# Mutating a minibinder against a DUF882 protein

The target was a DUF882 domain-containing protein from Azospirillum.

Target sequence: MDQPAAAALTRRGIFGLGAAVAVGVCDSRSAAAWEPAPERTLRIYNCLTGESFDGIYWAEGRPVAEAMARIDWVLRDHRSDDCHRIDLALLNRLSEMQEKLDSQHPFEVLSAFRSQETNRRVKGAATGSLHLQGRAVDLRLQGRRAVDLYRCALSFGDGGAGCYAKRNFVHVDTGPTRRWMGA

Starting binder sequence: MITKEEAVAAIRSGKLSFRTITFVAAFLRRFEAQGPSEEELAEVKELRGDFVDLVLRLLAEEKEEEQ

This is the structural model for those sequences.
Amino acid sequence: MDQPAAAALTRRGIFGLGAAVAVGVCDSRSAAAWEPAPERTLRIYNCLTGESFDGIYWAEGRPVAEAMARIDWVLRDHRSDDCHRIDLALLNRLSEMQEKLDSQHPFEVLSAFRSQETNRRVKGAATGSLHLQGRAVDLRLQGRRAVDLYRCALSFGDGGAGCYAKRNFVHVDTGPTRRWMGA
Amino acid sequence: MITKEEAVAAIRSGKLSFRTITFVAAFLRRFEAQGPSEEELAEVKELRGDFVDLVLRLLAEEKEEEQ
Repeated sequence: MDQPAAAALTRRGIFGLGAAVAVGVCDSRSAAAWEPAPERTLRIYNCLTGESFDGIYWAEGRPVAEAMARIDWVLRDHRSDDCHRIDLALLNRLSEMQEKLDSQHPFEVLSAFRSQETNRRVKGAATGSLHLQGRAVDLRLQGRRAVDLYRCALSFGDGGAGCYAKRNFVHVDTGPTRRWMGA
Repeated sequence: MITKEEAVAAIRSGKLSFRTITFVAAFLRRFEAQGPSEEELAEVKELRGDFVDLVLRLLAEEKEEEQ
């Protein structure tokens, strides 16, 4: 059925919405679930600096400005401190992955935005790397293997994902759909 | 838990491993937090820069280190 996800909201997810208040004559809350603009959350931790973000970055149908700025800072080029707007689609994918993995630990970020100068210092990095555009992240998660994160990323069907099982990290990006297993 | 000597050696030798990244990062943060002298603070800052460079090399998507 084209509503299975919606049907999952009643007592399971929506019960706490005060359905009893359904002063329903005005359909106050009944239609509120039609296309909820749910709050989107993210928990990230920069392993190299100890900086983190844990909170809501999307609410009321738009990005939360202060959260976006903090996320850009946490995910900045930690060699140069250059800051770049992180792709909202990337944040959305990470939030979806975090919910599906059902972990309370933040993603441990190893690298995200790279300035051109920093990218040139990375041997073998592509000159058109999506890290240069704030569209890619290298990450891991306490208590989960890189292959588990990789499979989670694959389950969403699009974007780039690479698994580096021996090095225990995953690359996730919002570029063309592609998959690889690295060393 | 790695020692100071192990962390400094890992960074300065250029032989940082993925297993030790978190421990080295945590050591650097604790060292900085302990209120070091100005000379020690300058050393920590330099070590942190070198540490970040090494982590980026470990994340390289192509050939292994050939050093």

All structures and effects on binding reported here came from computation, not experiment.

1. The starting design was the template for A26P/L59A. Binder Ala26, in helix 2, had no steady target contact, while Leu59, in helix 3, lay against target Leu110 and Phe169. Modeling suggested that the pair loosened binding. No reliable pose emerged; proline may have strained the helix, or alanine may have left a hydrophobic patch uncovered.

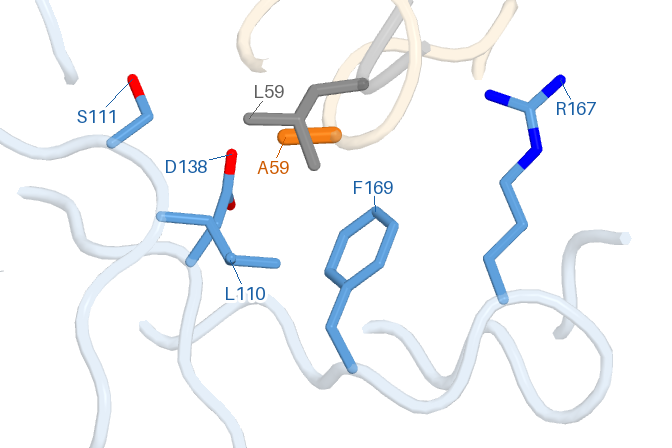
L59A near target Leu110 and Phe169, with the old side chain gray, the new one orange and target residues blue. Throughout, dashed lines are the polar contacts of just the one model drawn; the text follows the consensus of the predictions, so the two can differ.

2. R48Y replaced binder Arg48, in helix 3, which hydrogen-bonded to the backbone of target Leu48. The predicted outcome was a greatly destabilized complex. The variant could not be placed with confidence, perhaps because rigid tyrosine could not reproduce the bond made by long, flexible arginine.

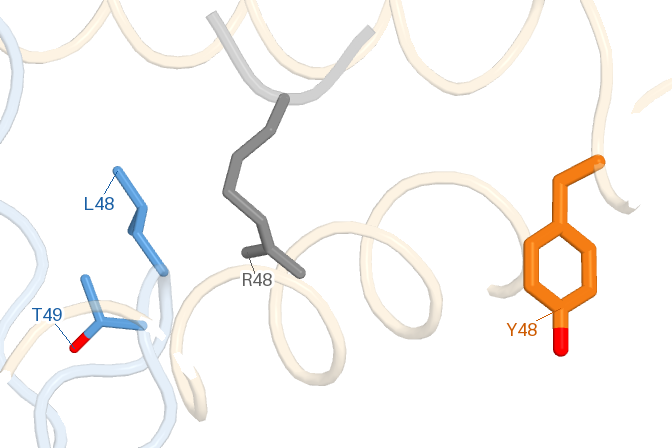
R48Y, overlaid on the template's pose, beside target Leu48 and Thr49.

3. L59P/A60L changed binder Leu59, which touched target Leu110 and Phe169, and binder Ala60, which touched target Val122. The binder was now expected to bind far less readily, and its position was uncertain. Proline, lacking a backbone amide hydrogen, probably disturbed helix 3, although the added bulk of Leu60 may have contributed.

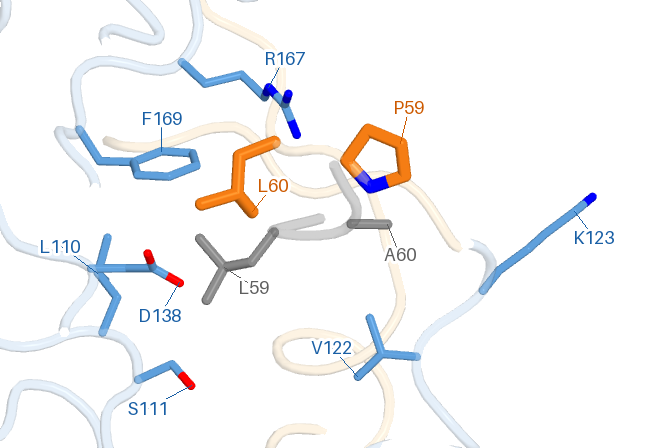
L59P/A60L, overlaid on the template's pose, near target Leu110, Val122 and Phe169.

4. F18R/L59A altered two binder residues that met target Phe169: Phe18, in helix 2, which also touched target Arg167, and Leu59, which also touched target Leu110. The variant's predicted affinity decreased sharply, with no dependable pose. Both mutations removed hydrophobic surface, and the new arginine may also have been repelled by target Arg167.

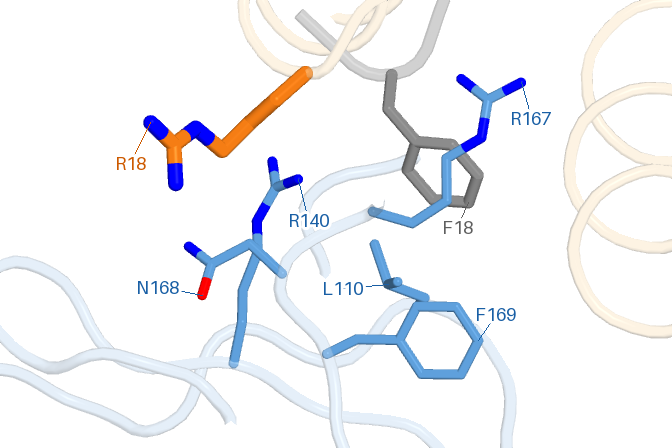
F18R near target Arg140, Arg167 and Phe169.

5. L59W exchanged only binder Leu59, at its contact with target Leu110 and Phe169. The computed binding outlook was negative. No trustworthy pose was found, possibly because the broad indole ring was too large for the site.

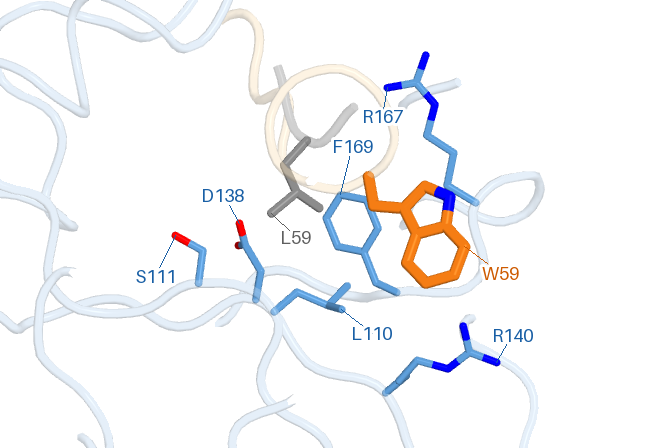
L59W near target Leu110, Asp138 and Phe169.

6. L59I gave the same binder position, facing target Leu110 and Phe169, an isomer of leucine. The modeled complex suggested much tighter binding, and this variant became the template. Ile59 kept both partners. Elsewhere, binder Phe18 reached target Leu110, binder Ile21 met target Cys47, and binder Arg29 hydrogen-bonded to the backbone of target Thr49. Branching nearer the backbone, at unchanged volume, may have let helix 2 settle more closely.

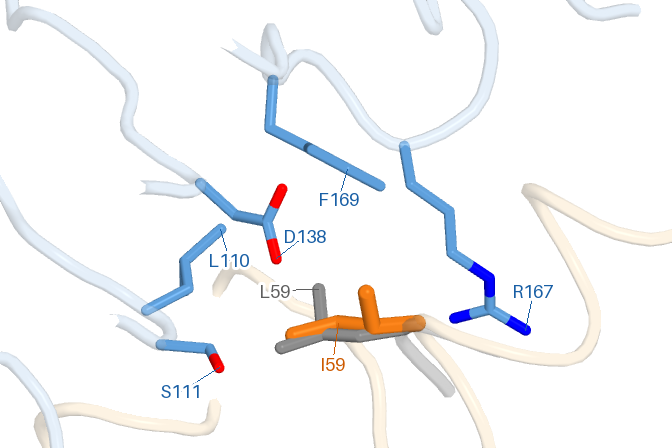
L59I beside target Leu110 and Phe169.

7. F18D/R29S changed two helix 2 residues. Binder Phe18 rested on target Leu110, Arg167 and Phe169, its backbone hydrogen-bonding to target Arg140; binder Arg29 lay along target Thr49 and Gly50, bonding to the former's backbone. The mutations were predicted to destabilize the complex severely. No pose was convincing. The short polar replacements probably covered neither surface, but their separate effects were unknown.

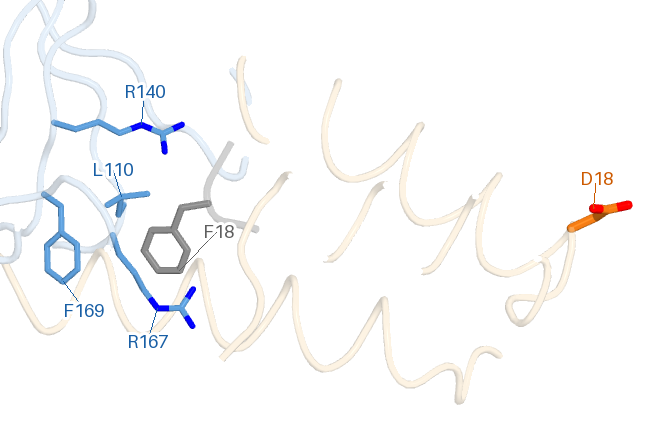
F18D, overlaid on the template's pose, near target Leu110, Arg140, Arg167 and Phe169.

8. V52H/D53Q replaced two helix 3 neighbors. Binder Val52 nestled among target Leu48, His78 and Arg79, and binder Asp53 formed salt bridges with target Arg79 and Arg121. The modeled binder now bound far less readily. His52 gained a hydrogen bond to the backbone of target His78 but left Arg79, while Gln53 only hydrogen-bonded to Arg79. Losing the salt bridges plausibly outweighed the new bonds, though neither mutation was tested alone.

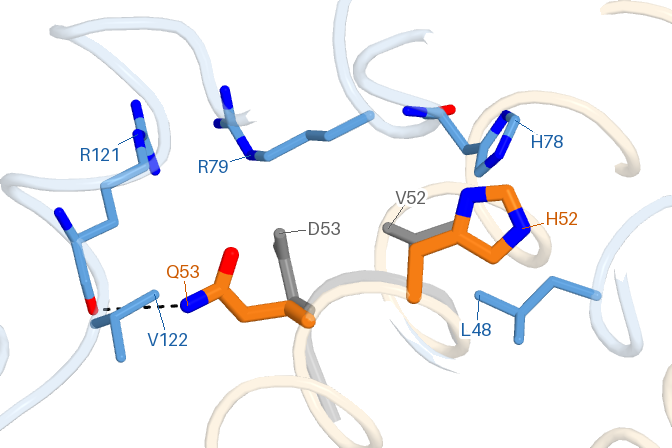
V52H/D53Q near target Leu48, His78, Arg79 and Arg121.

9. F51W enlarged binder Phe51, which leaned from helix 3 onto target Leu48. Computed affinity decreased greatly. Without a reliable pose the cause stayed uncertain, but tryptophan may have crowded the binder residues gathered around that leucine.

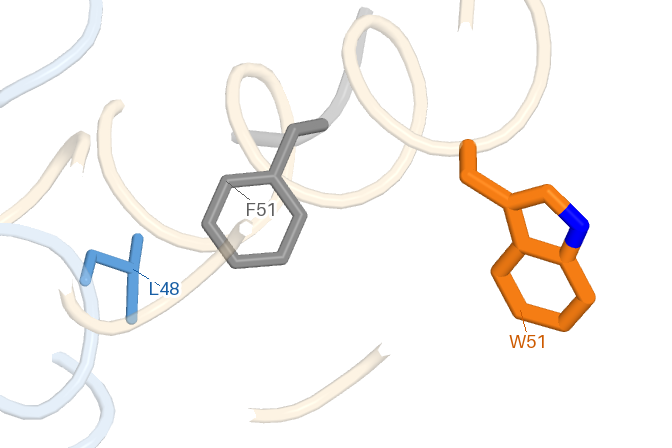
F51W, overlaid on the template's pose, beside target Leu48.

10. G49Y/D53E altered binder Gly49, which grazed target Arg79, and binder Asp53, which paired with target Arg79 and Arg121. The predicted binding outlook was strongly negative. Yet Glu53 kept both salt bridges and Tyr49 still only grazed Arg79, while binder Leu56 lost contact with target Arg114. These small changes did not explain so large a decline.

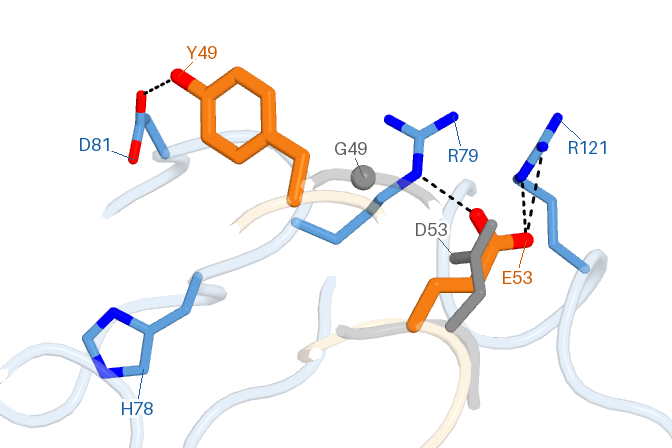
G49Y/D53E near target His78, Arg79, Asp81 and Arg121.

11. R48I/I59F replaced binder Arg48, bonded to the backbone of target Leu48, and binder Ile59, seated on target Leu110 and Phe169. Modeling suggested much looser binding and gave no credible pose. An isoleucine side chain could not supply the hydrogen bond, and phenylalanine may have been too bulky; either could have been responsible.

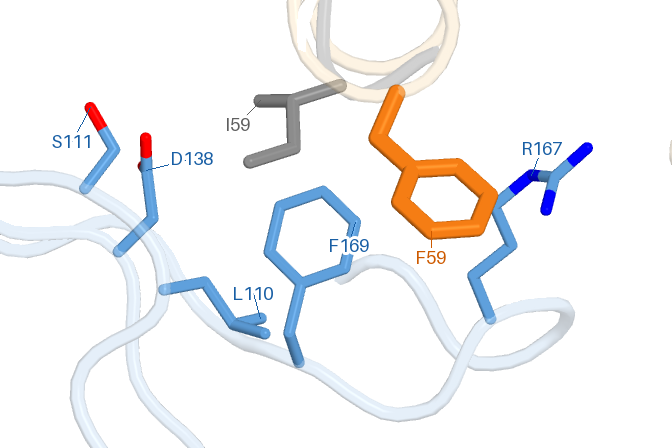
I59F, overlaid on the template's pose, near target Leu110 and Phe169.

12. R29L replaced binder Arg29, which touched target Thr49 and Gly50 and hydrogen-bonded to the Thr49 backbone. The computed outcome was a much less stable complex. Leu29 reached only target Gly50, and the binder shifted, its Leu58 and Glu62 no longer packing against target Arg167. Arginine's length and polar tip had probably helped to orient the binder.

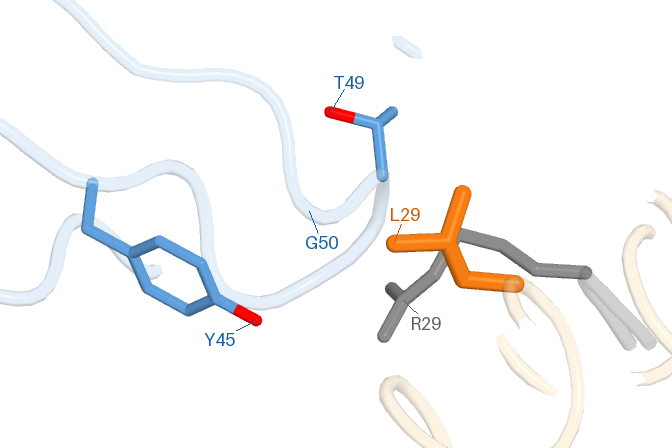
R29L near target Tyr45, Thr49 and Gly50.

13. I21Y put an aromatic ring in helix 2, where binder Ile21 touched target Cys47. The binder was now predicted to bind much less readily. Its placement was unresolved, perhaps because tyrosine needed more room than the interface offered.

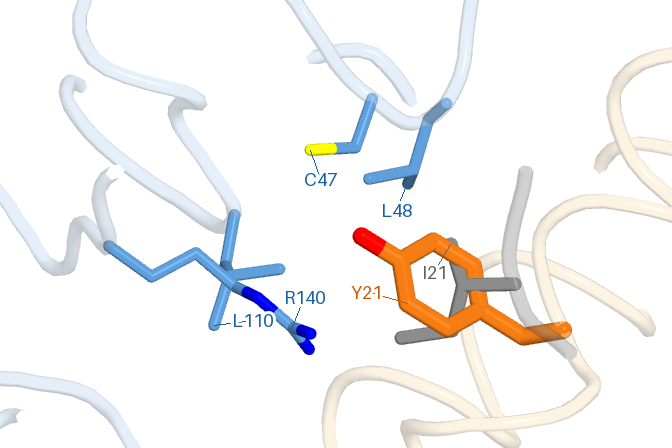
I21Y near target Cys47, Leu48, Leu110 and Arg140.

14. I21A instead shortened binder Ile21 at its contact with target Cys47. Expected affinity decreased steeply. Ala21 scarcely reached Cys47, binder Phe18 lost its backbone hydrogen bond to target Arg140, and binder Arg29 stopped packing against target Thr49. Together with the previous step, this suggested a site suited to a medium-sized hydrophobic side chain.

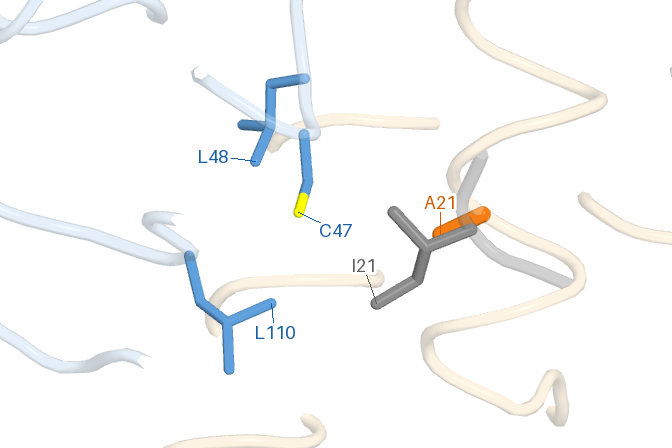
I21A near target Cys47, Leu48 and Leu110.

15. L58F replaced binder Leu58, in helix 3, which lay against target Arg167. The modeled binding outlook was negative. Phe58 touched target Leu110, Arg167 and Phe169, and its backbone hydrogen-bonded to Arg167. However, the pose moved, separating binder Phe18 from target Arg167 and binder Ile21 from target Cys47. The new ring may have gained its contacts at the expense of helix 2.

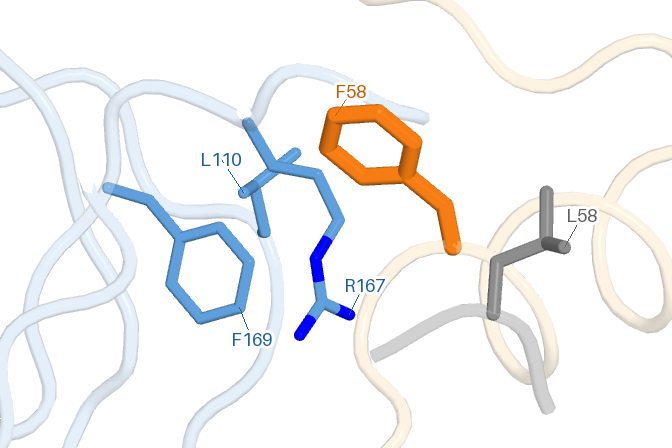
L58F beside target Leu110, Arg167 and Phe169.

16. A25G/A60E changed binder Ala25, in helix 2, which touched target Leu48, and binder Ala60, which brushed target Val122, Lys123 and Ala125. The modeled complex suggested tighter binding, and the variant became the template. Gly25 made only glancing contacts, whereas Glu60 formed a salt bridge with target Arg114 and rested on target Val122 and Ala125. Binder Thr22 gained a hydrogen bond to target Arg140, while binder Arg29 lost its bond to target Thr49. The new charge pair was a plausible cause, but neither mutation was tested alone.

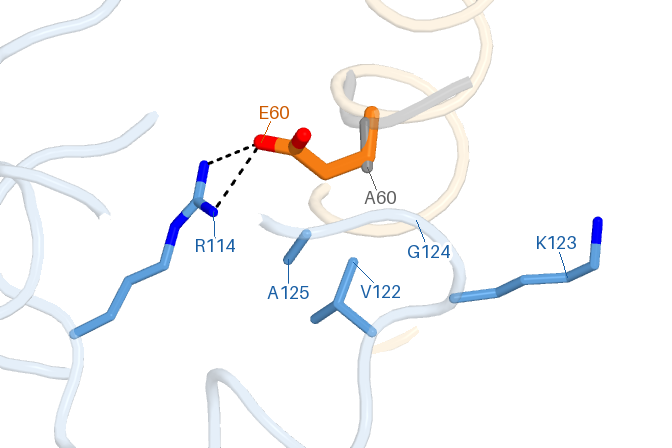
A60E near target Arg114, Val122 and Ala125.

The best design overall carried A25G/L59I/A60E and was predicted, with a confidently modeled interface, to bind far better than the starting design.

Final binder sequence: MITKEEAVAAIRSGKLSFRTITFVGAFLRRFEAQGPSEEELAEVKELRGDFVDLVLRLIEEEKEEEQ

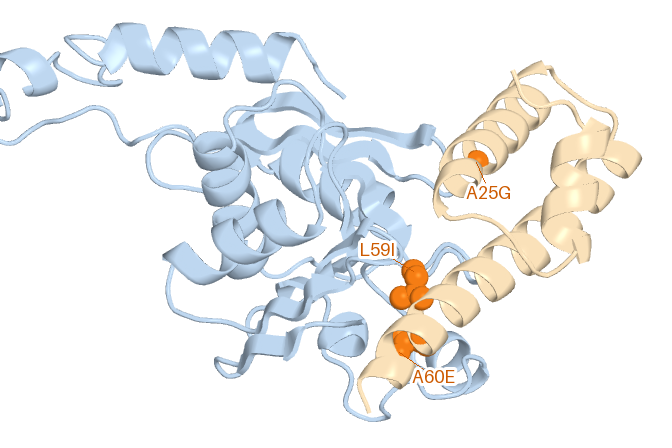
The final complex, with the target pale blue, the binder pale orange and the side chains changed from the start as orange spheres.

The predictions favored closely fitted hydrophobic side chains on two target patches. Binder Phe18 and Ile59 covered target Leu110 and Phe169, while binder Phe51, Val52 and Val55 surrounded target Leu48. Between them, binder Ile21 spanned target Cys47 and Leu110. Isoleucine at position 59 gave the only gain traceable to a single mutation.

Around these patches, the predictions favored acidic binder residues facing target arginines: Asp53 with Arg79 and Arg121, Glu60 (introduced with Gly25) with Arg114, and the never-varied Glu62 with Arg167. They also favored keeping binder Arg29 and Arg48 along the target stretch from Leu48 to Glu51.

They disfavored larger aromatic side chains at binder positions 21, 51, 58 and 59, and alanine at position 21. Helix prolines and replacements of binder Phe18 or Asp53 also fared poorly, though only double mutants tested them.